# Designing an antibody Fv against a bacterial anti-sigma factor antagonist

How do you cover a surface where oily side chains sit beside charged ones? On this bacterial anti-sigma factor antagonist, helices present methionine, valine, leucine and isoleucine alongside lysine and arginine, and nearby loops add a tyrosine and further polar groups. Burying hydrocarbon is favorable, but a charge that loses its water needs a new partner.

Target sequence: MSLTIECQERDNGAVIIDVRGEITFENSDILRDKLNELCDQGRCRLIIDLASLKYMSSAGMGVLVHGLKKTRQGKGDLRLVNLSAKMRRVFLITQFTHHFAVYNTLEDAVKSFATATEGGTPFPSTKSSQQ

Starting Fv: VH: QVQLQESGPGLVKPSETLSLTCTVSGFSMSDYSLHWVRQAPGKGLEWLGVIGPNGGTFYNTPFTSRLTISVDTSKNQFSLKLSSVTAADTAVYYCARGILWSPLHWGQGTLVTVSS VL: EIVLTQSPDFQSVTPKEKVTITCRASQSVGRALHWYQQKPDQSPKLLIKHASQLASGIPSRFSGSGSGTDFTLTINSLEAEDAATYYCQQTADAIDTFGQGTKLEIK

In silico complex, binder last:
Amino acid sequence: MSLTIECQERDNGAVIIDVRGEITFENSDILRDKLNELCDQGRCRLIIDLASLKYMSSAGMGVLVHGLKKTRQGKGDLRLVNLSAKMRRVFLITQFTHHFAVYNTLEDAVKSFATATEGGTPFPSTKSSQQ
Amino acid sequence: QVQLQESGPGLVKPSETLSLTCTVSGFSMSDYSLHWVRQAPGKGLEWLGVIGPNGGTFYNTPFTSRLTISVDTSKNQFSLKLSSVTAADTAVYYCARGILWSPLHWGQGTLVTVSS
Amino acid sequence: EIVLTQSPDFQSVTPKEKVTITCRASQSVGRALHWYQQKPDQSPKLLIKHASQLASGIPSRFSGSGSGTDFTLTINSLEAEDAATYYCQQTADAIDTFGQGTKLEIK
């Protein structure tokens, strides 16, 4: 299983992390190590673009939670964009929407750090909130 | 050893609520998603919905107004309620365990007949 | 909703023959496609997970291939106990769906 991660820094210091392929138990440390590296360098305004992610194991979910904690310790945040329909279901049934700011477009996610506020489009949190 | 076992009435009258319980063993409910799937006699499989470790639910579109899935971790059980049933709801009902993109681990199934 | 279309709906086969069943998805499911065997009055039994991974305890005569939209289940020397209905399932979407089923009978 292959996992490709590319990073691009924007003018406001936000770092876009483009995740492609599949996150498995065997390769989840690749993403975890990248998030740690960025935070250790003081770059804690992170956006994970999930548009090209086709699969994620439970280890991958743990890496997202770890990254969220680490970015917030560095006075930043870990924000998400382009969740697939499956990831939206996963976030609803696990109630992870309480923890992550999620955006519909990459541009909105980047702008979110320019305002120095935390926010995003919340997911529905109960039975009646499905589309 | 992972086990899921459905239980409940085999006969339900039209317009009433179909109610089933799934009792689980051999795994922690907090680590998995819990699903209901049904199969009408002679027909294919139809996914109904899922409940996650923290109680969040997601239902198949035709059932959003009639289906309730709930969990009782102290009893190792989760349940299905389907309101306003008709003959079209006659099926074998399966509970199942899942996680993320992985396939389901199925219970034994229980037939529910909707008839006057 | 992702529609899974299996082919054929029904096939009568001779033991020791190679059997191929296909599943086509209306949109890409990546490798989140699984195969089940169901015998009368039984729950579905997992054969192949993630398109090509053999499930624990399943004989090696079963194999799966494909990704994206086109998938194949192969039985490489059919045995009498393989008479059953076979289903594909996708878990890539928010709503899980199944193919309509393929019934294999022994001549």
């Amino acid at each position: 299983m292959s996992l490709t991660i590319e990073c691009q820094e924007r003018d406001n210091g936000a770092v876009i992390i483009d995740v492609r392929g599949e996150i498995t138990f065997e390769n989840s440390d690749i993403l975890r190590d990248k998030l740690n590296e960025l935070c250790d360098q003081g770059r804690c305004r992170l956006i994970i673009d999930l548009a090209s992610l086709k699969y994620m194991s439970s280890a991958g979910m743990g890496v997202l939670v770890h990254g969220l904690k680490k970015t917030r310790q560095g006075k930043g945040d870990l924000r998400l964009v382009n969740l697939s329909a499956k990831m939206r279901r996963v976030f609803l049934i696990t109630q992870f929407t309480h923890h992550f700011a999620v955006y519909n477009t990459l541009e909105d996610a980047v702008k979110s750090f320019a305002t120095a506020t935390e926010g995003g489009t919340p997911f529905p949190s109960t039975k009646s909130s499905q589309q | 050893q992972v086990q899921l076992q459905e239980s409940g009435p085999g006969l339900v009258k039209p317009s009433e609520t179909l109610s089933l319980t799934c009792t689980v063993s051999g795994f922690s409910m907090s680590d998995y998603s819990l699903h209901w799937v049904r199969q009408a006699p002679g027909k294919g499989l139809e996914w109904l919905g899922v409940i996650g470790p923290n109680g969040g639910t997601f239902y198949n579109t035709p059932f959003t107004s009639r289906l309730t899935i709930s969990v009782d971790t102290s009893k190792n059980q989760f349940s299905l309620k389907l309101s306003s049933v008709t003959a079209a709801d006659t099926a074998v009902y399966y509970c199942a365990r899942g996680i993320l993109w992985s396939p389901l681990h199925w219970g034994q199934g229980t037939l529910v007949t909707v008839s006057s | 909703e992702i529609v899974l279309t299996q082919s054929p709906d029904f096939q009568s086969v001779t033991p020791k023959e190679k059997v191929t069943i296909t599943c086509r998805a209306s949109q890409s499911v990546g490798r989140a496609l699984h195969w089940y065997q169901q015998k009368p009055d039984q729950s579905p039994k997992l054969l192949i997970k993630h398109a090509s991974q053999l499930a624990s305890g399943i004989p090696s005569r079963f194999s799966g291939s494909g990704s994206g939209t086109d998938f194949t289940l192969t039985i490489n020397s059919l045995e009498a106990e393989d008479a059953a209905t076979y289903y594909c399932q996708q878990t890539a979407d928010a709503i899980d769906t199944f193919g309509q089923g393929t019934k294999l009978e022994i001549k």

Nothing here is measured: all structures and outcomes are computed predictions. Binder residues are marked VH or VL, and numbering runs sequentially along each chain. Each variant is compared with the baseline, the best design so far.

1. Q: Is the VH N54L variant predicted to improve on the baseline? A: No, it is a step backward. In CDR-H2, VH Asn54 hydrogen-bonds to the backbone of target Thr94 and rests against target Gln95, with which it also makes a backbone hydrogen bond. The variant cannot be placed reliably on the target. Leucine is similar in size but lacks the amide, so lost polar contact is a plausible cause.

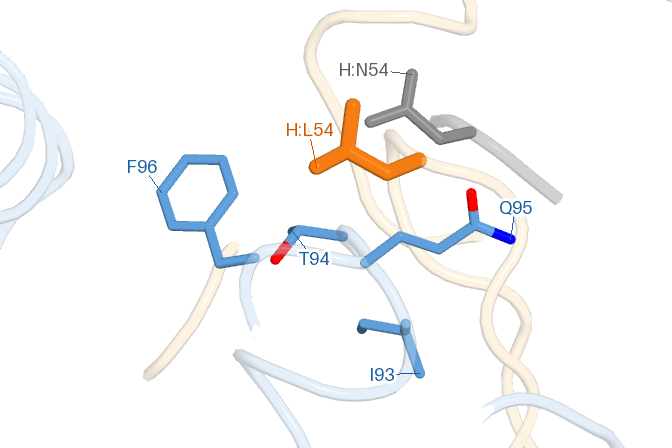
VH N54L overlaid on the baseline pose, with the old side chain gray, the new one orange, and target Ile93, Thr94, Gln95 and Phe96 blue. In every panel, a dashed line is a polar contact in that particular model; only those that persist from model to model count as bonds in the text.

2. Q: Is VL A92F harmful or helpful? A: Harmful, according to the prediction. VL Ala92 in CDR-L3 only grazes target Lys86, and with phenylalanine no dependable complex emerges. The ring may need more room than this position offers.

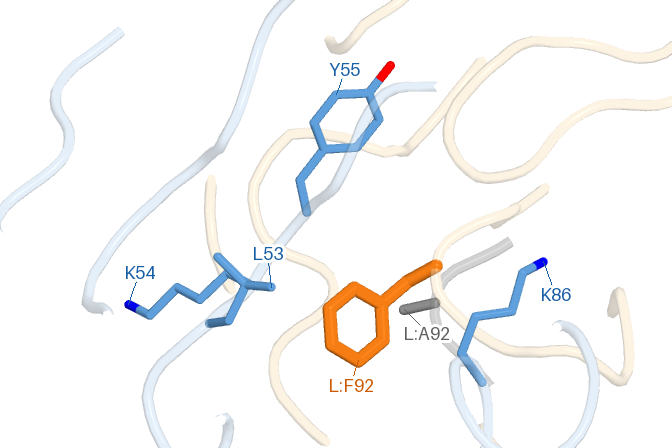
VL A92F on the baseline pose, with target Lys54, Tyr55 and Lys86.

3. Q: Would VH S33F bind more weakly than the baseline, or more strongly? A: More weakly, the prediction suggests. VH Ser33 in CDR-H1 lightly touches target Ile93. An aromatic ring might seem a good partner for isoleucine, but the variant's placement is uncertain, perhaps because the ring crowds the interface.

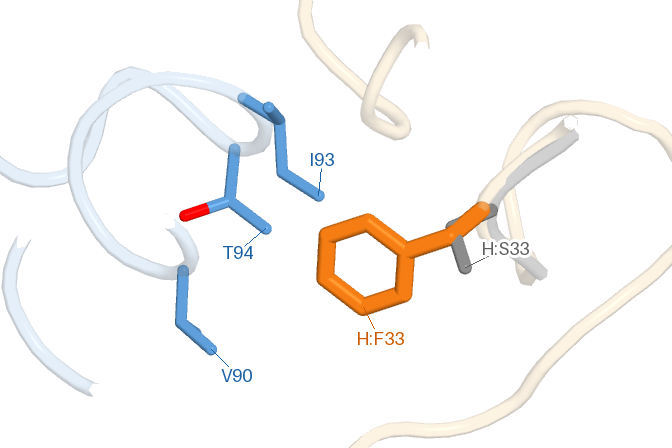
VH S33F on the baseline pose, with target Val90, Ile93 and Thr94.

4. Q: How does VL A92E look for binding? A: Poor; predicted binding deteriorates. Glutamate could in principle pair with target Lys86, which VL Ala92 just reaches, but there is no trustworthy structure to show such a pair. Since both an aromatic and an acidic replacement lose ground, size may be the constraint.

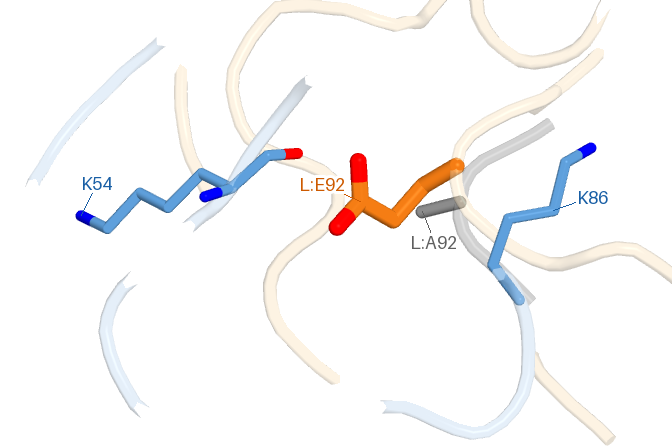
VL A92E on the baseline pose, with target Lys54 and Lys86.

5. Q: Suppose VH G56A is introduced. What happens to binding? A: It is expected to weaken. VH Gly56 in CDR-H2 skims target Leu92, Ile93 and Gln95, while the alanine's contacts are unresolved. Even a methyl group may be too much here, or the loop may need backbone angles that favor glycine.

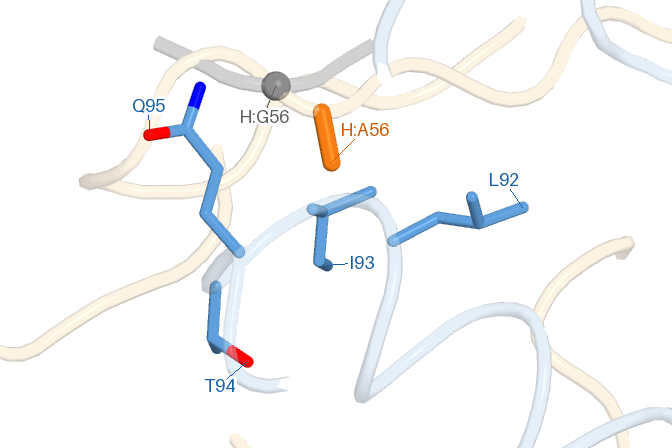
VH G56A on the baseline pose, with target Leu92 through Gln95.

6. Q: Does VL A94L make the binder stick better? A: No, it makes predicted binding worse. VL Ala94 in CDR-L3 sits against target Ala85 and makes a backbone hydrogen bond with target Arg89. The variant finds no convincing fit. Leucine might push the loop away from the helix and strain that bond.

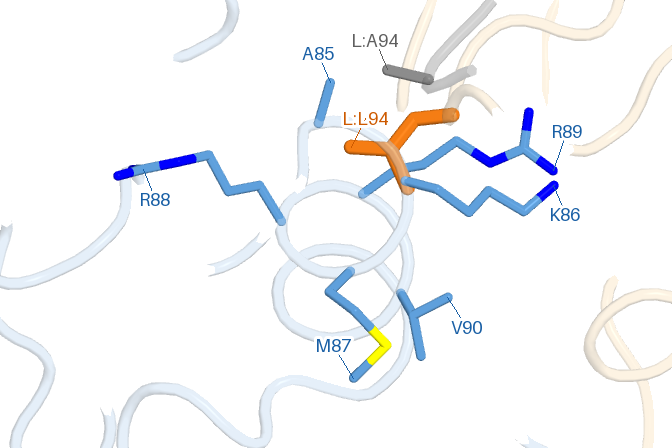
VL A94L on the baseline pose, with target Ala85 through Val90.

7. Q: Is VH G52K predicted to be an improvement on the baseline? A: No, a step backward. VH Gly52 in CDR-H2 makes glancing contact with target Ile93, and how the variant would sit is unclear. A long, charged side chain is probably hard to accommodate beside this hydrophobic residue.

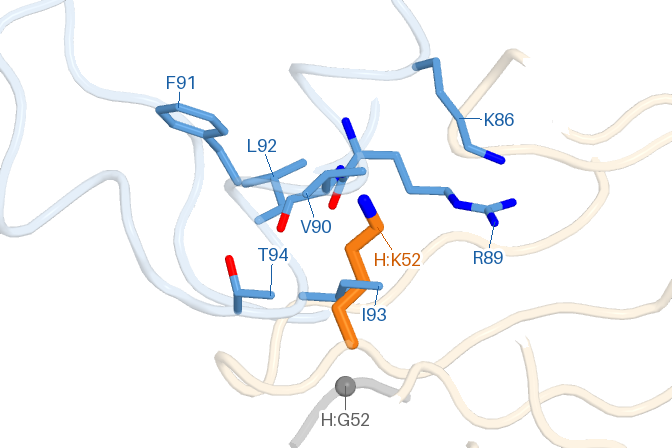
VH G52K on the baseline pose, with target Lys86 and Arg89 through Thr94.

8. Q: Is VH F58L harmful or helpful? A: Apparently harmful, as modelled. VH Phe58 in CDR-H2 lies against target Arg89 and Leu92, and an aromatic face suits both arginine and leucine. The replacement's contacts cannot be assigned with confidence, but the result suggests that hydrophobicity alone does not substitute for the ring.

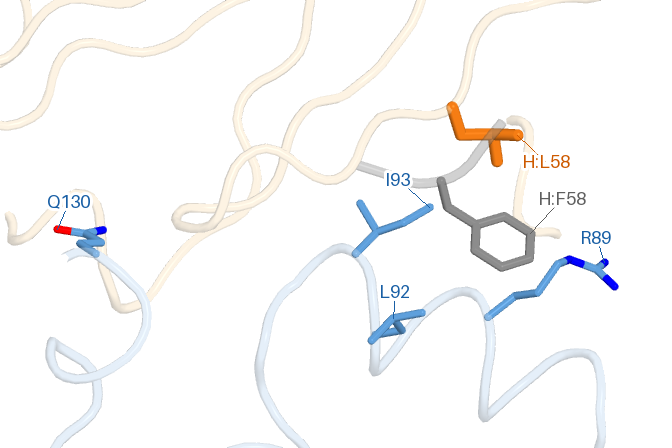
VH F58L with target Arg89, Leu92 and Ile93.

9. Q: Would VH W101I bind more weakly or more strongly? A: More weakly, by prediction. VH Trp101 in CDR-H3 spans target Tyr55 and Met56 in a loop and target Lys86 and Met87 in a helix. Isoleucine yields no well-defined complex, and its compact, branched side chain probably cannot bridge the two regions as the broad indole does.

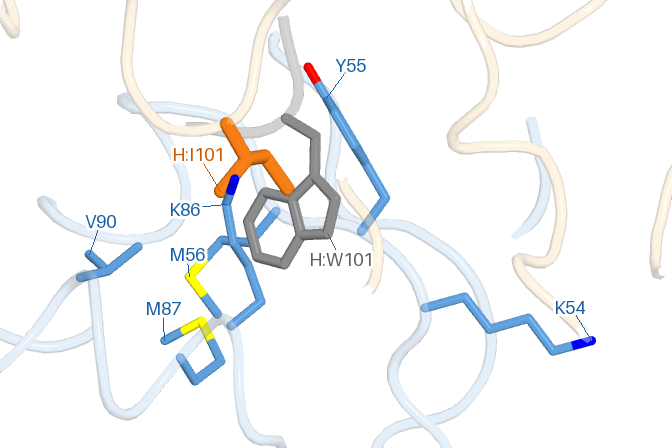
VH W101I on the baseline pose, with target Tyr55, Met56, Lys86 and Met87.

10. Q: How does VL R31S look for binding? A: Unremarkable, with predicted binding about the same. VL Arg31 in CDR-L1 has no consistent partner in this baseline, which may be why it can be spared. Serine brushes target Glu22, and elsewhere VH Phe58 loses its packing against target Leu92. The baseline keeps arginine.

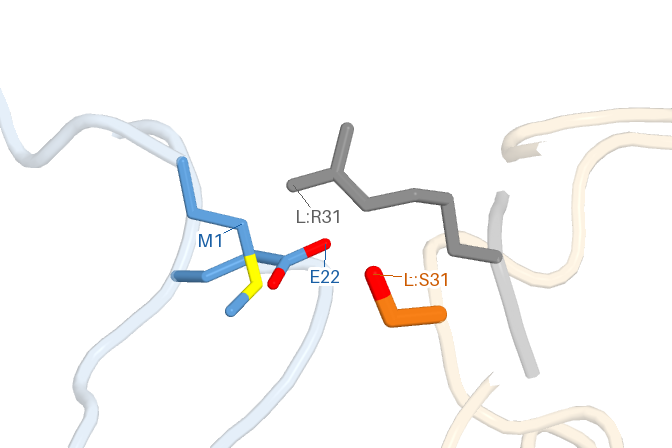
VL R31S with target Met1 and Glu22.

11. Q: Suppose VH W101M is introduced. What happens to binding? A: It is predicted to weaken. Methionine is more flexible than isoleucine, yet it too leaves the binding geometry in doubt. Both results suggest that the patch around target Tyr55 and Met87 prefers tryptophan's large, flat surface.

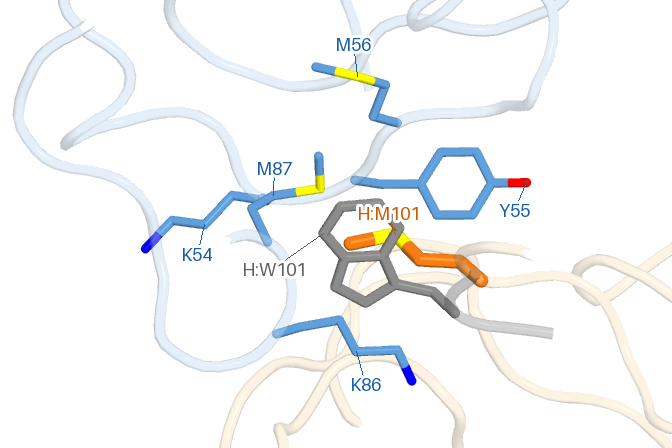
VH W101M with target Tyr55, Met56, Lys86 and Met87.

12. Q: Does VH S33D make the binder stick better? A: Yes, it improves predicted binding and joins the baseline. VH Asp33 packs against target Ile93, which serine only grazes, while VL Asp96 loses its salt bridge to target Lys86. Closer contact without phenylalanine's bulk may help, but a carboxylate is no natural partner for isoleucine, and the contacts do not fully explain the gain.

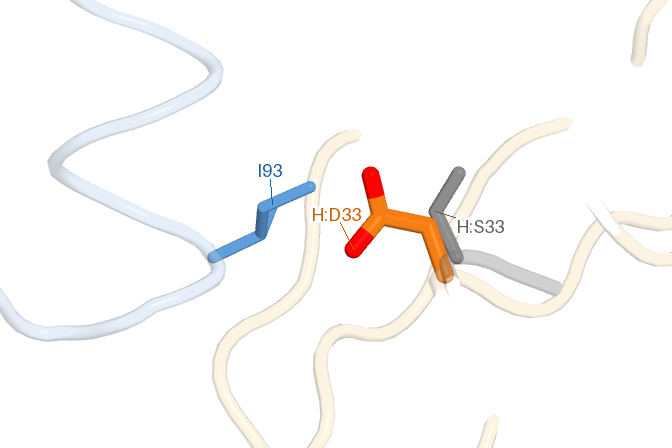
VH S33D with target Ile93.

13. Q: Is VL D96Y predicted to improve on the baseline? A: No, it is a large step backward. VL Asp96 in CDR-L3 still forms a salt bridge with target Arg89, and with tyrosine the Fv has no credible placement. Swapping the acid for a bulky neutral ring likely deprives that arginine of its counter-charge and may also crowd it.

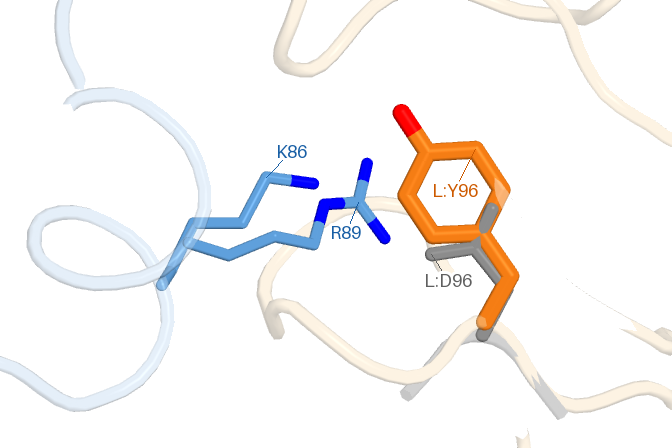
VL D96Y on the baseline pose, with target Lys86 and Arg89.

14. Q: Is VH S102D harmful or helpful? A: Very helpful, according to the prediction, and it is carried forward. VH Ser102 in CDR-H3 has no persistent target contact, and aspartate only just reaches target Tyr55. So light a touch does not explain so large a gain. Longer-range attraction to the site's basic residues, or a better-organized loop, might contribute.

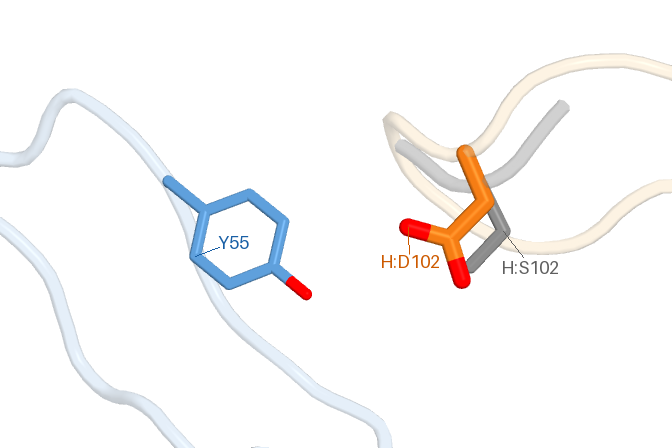
VH S102D with target Tyr55.

15. Q: Would VH D33V bind more weakly than the baseline, or more strongly? A: Weaker binding is predicted. Aspartate and valine both pack against target Ile93, so that contact does not account for the difference. With serine and phenylalanine also less favorable, aspartate's charge or shape may matter more than hydrophobic contact. VH Asp33 stays.

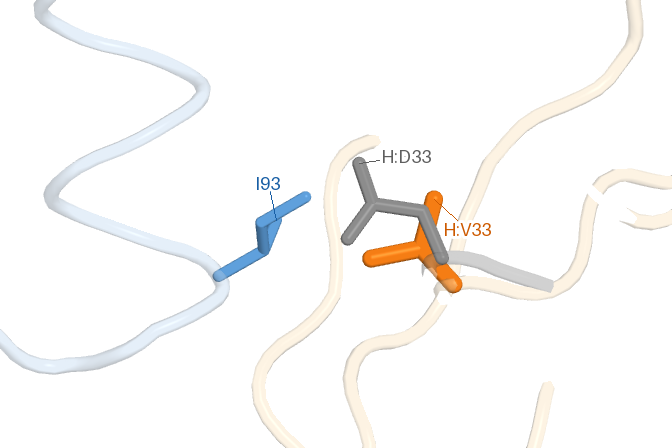
VH D33V with target Ile93.

16. Q: How does VH P53G look for binding? A: Unremarkable, with computed binding essentially unchanged. VH Pro53 in CDR-H2 has a faint contact with target Ile93 that glycine gives up. Neither that touch nor proline's rigidity seems essential, and the baseline stands.

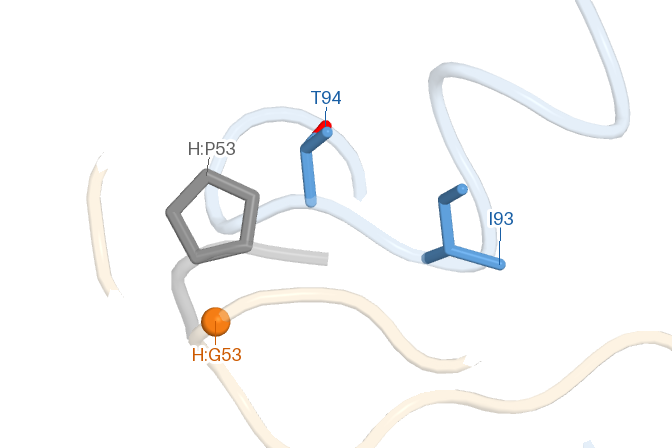
VH P53G with target Ile93 and Thr94.

17. Q: Suppose VH T57L is introduced. What happens to binding? A: Little change is expected. VH Thr57 in CDR-H2 brushes target Ile93, and leucine extends that light contact to target Leu92 and Gln130. The extra hydrocarbon presumably buries too little surface to matter, so threonine remains.

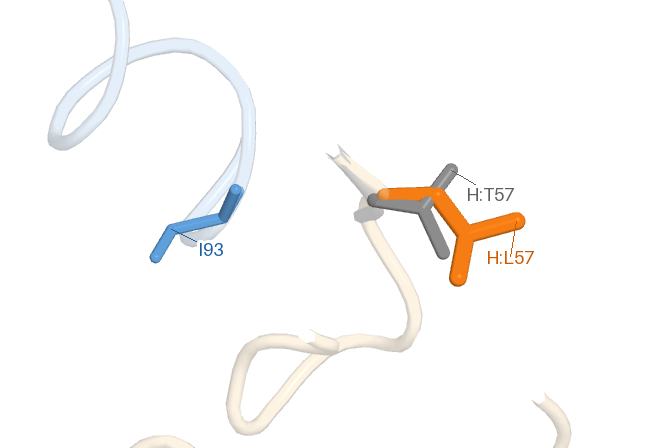
VH T57L with target Ile93.

The best design overall is variant 14, which carries VH S33D and VH S102D. It is predicted to bind far better than the start, and confidence in its modelled interface is moderate.

Final Fv: VH: QVQLQESGPGLVKPSETLSLTCTVSGFSMSDYDLHWVRQAPGKGLEWLGVIGPNGGTFYNTPFTSRLTISVDTSKNQFSLKLSSVTAADTAVYYCARGILWDPLHWGQGTLVTVSS VL: EIVLTQSPDFQSVTPKEKVTITCRASQSVGRALHWYQQKPDQSPKLLIKHASQLASGIPSRFSGSGSGTDFTLTINSLEAEDAATYYCQQTADAIDTFGQGTKLEIK

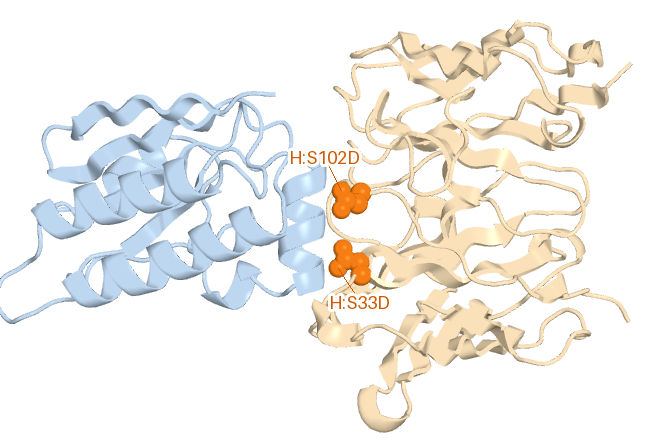
The final complex, with the target pale blue, the binder pale orange, and the VH S33D and VH S102D side chains as orange spheres.

What does this target want from a binder? The predictions favor aromatic packing supported by well-placed acids. VH Trp101 covers target Tyr55, Met56, Lys86 and Met87, while VH Phe58 covers target Arg89 and Leu92. VL Asp96 supplies the counter-charge for target Arg89, and the polar VH Asn54 meets target Gln95. Aspartate is also favored at VH 33 and especially VH 102, although neither forms a salt bridge with the target.

Other contacts in the final model are less well tested. VH Leu100 lies against target Ser57, Ser58, Met61 and Val90, VH Val50 against target Arg89 and Ile93, and VL His50 against target Tyr55. VH Leu100 and VL Thr91 make backbone hydrogen bonds with target Lys86. No variant probes these positions. VL Arg31 pairs with target Glu22 in the final model, though replacing it in the starting design makes little difference.

The predictions favor keeping glycine at VH 52 and VH 56 and alanine at VL 92 and VL 94, whereas VH 53 and VH 57 tolerate the mutations tried. They argue against enlarging those small residues, placing hydrophobic side chains at VH 33 or VH 54, trading the rings at VH 58 or VH 101 for nonaromatic groups and, above all, replacing the acid at VL 96 with a bulky neutral ring.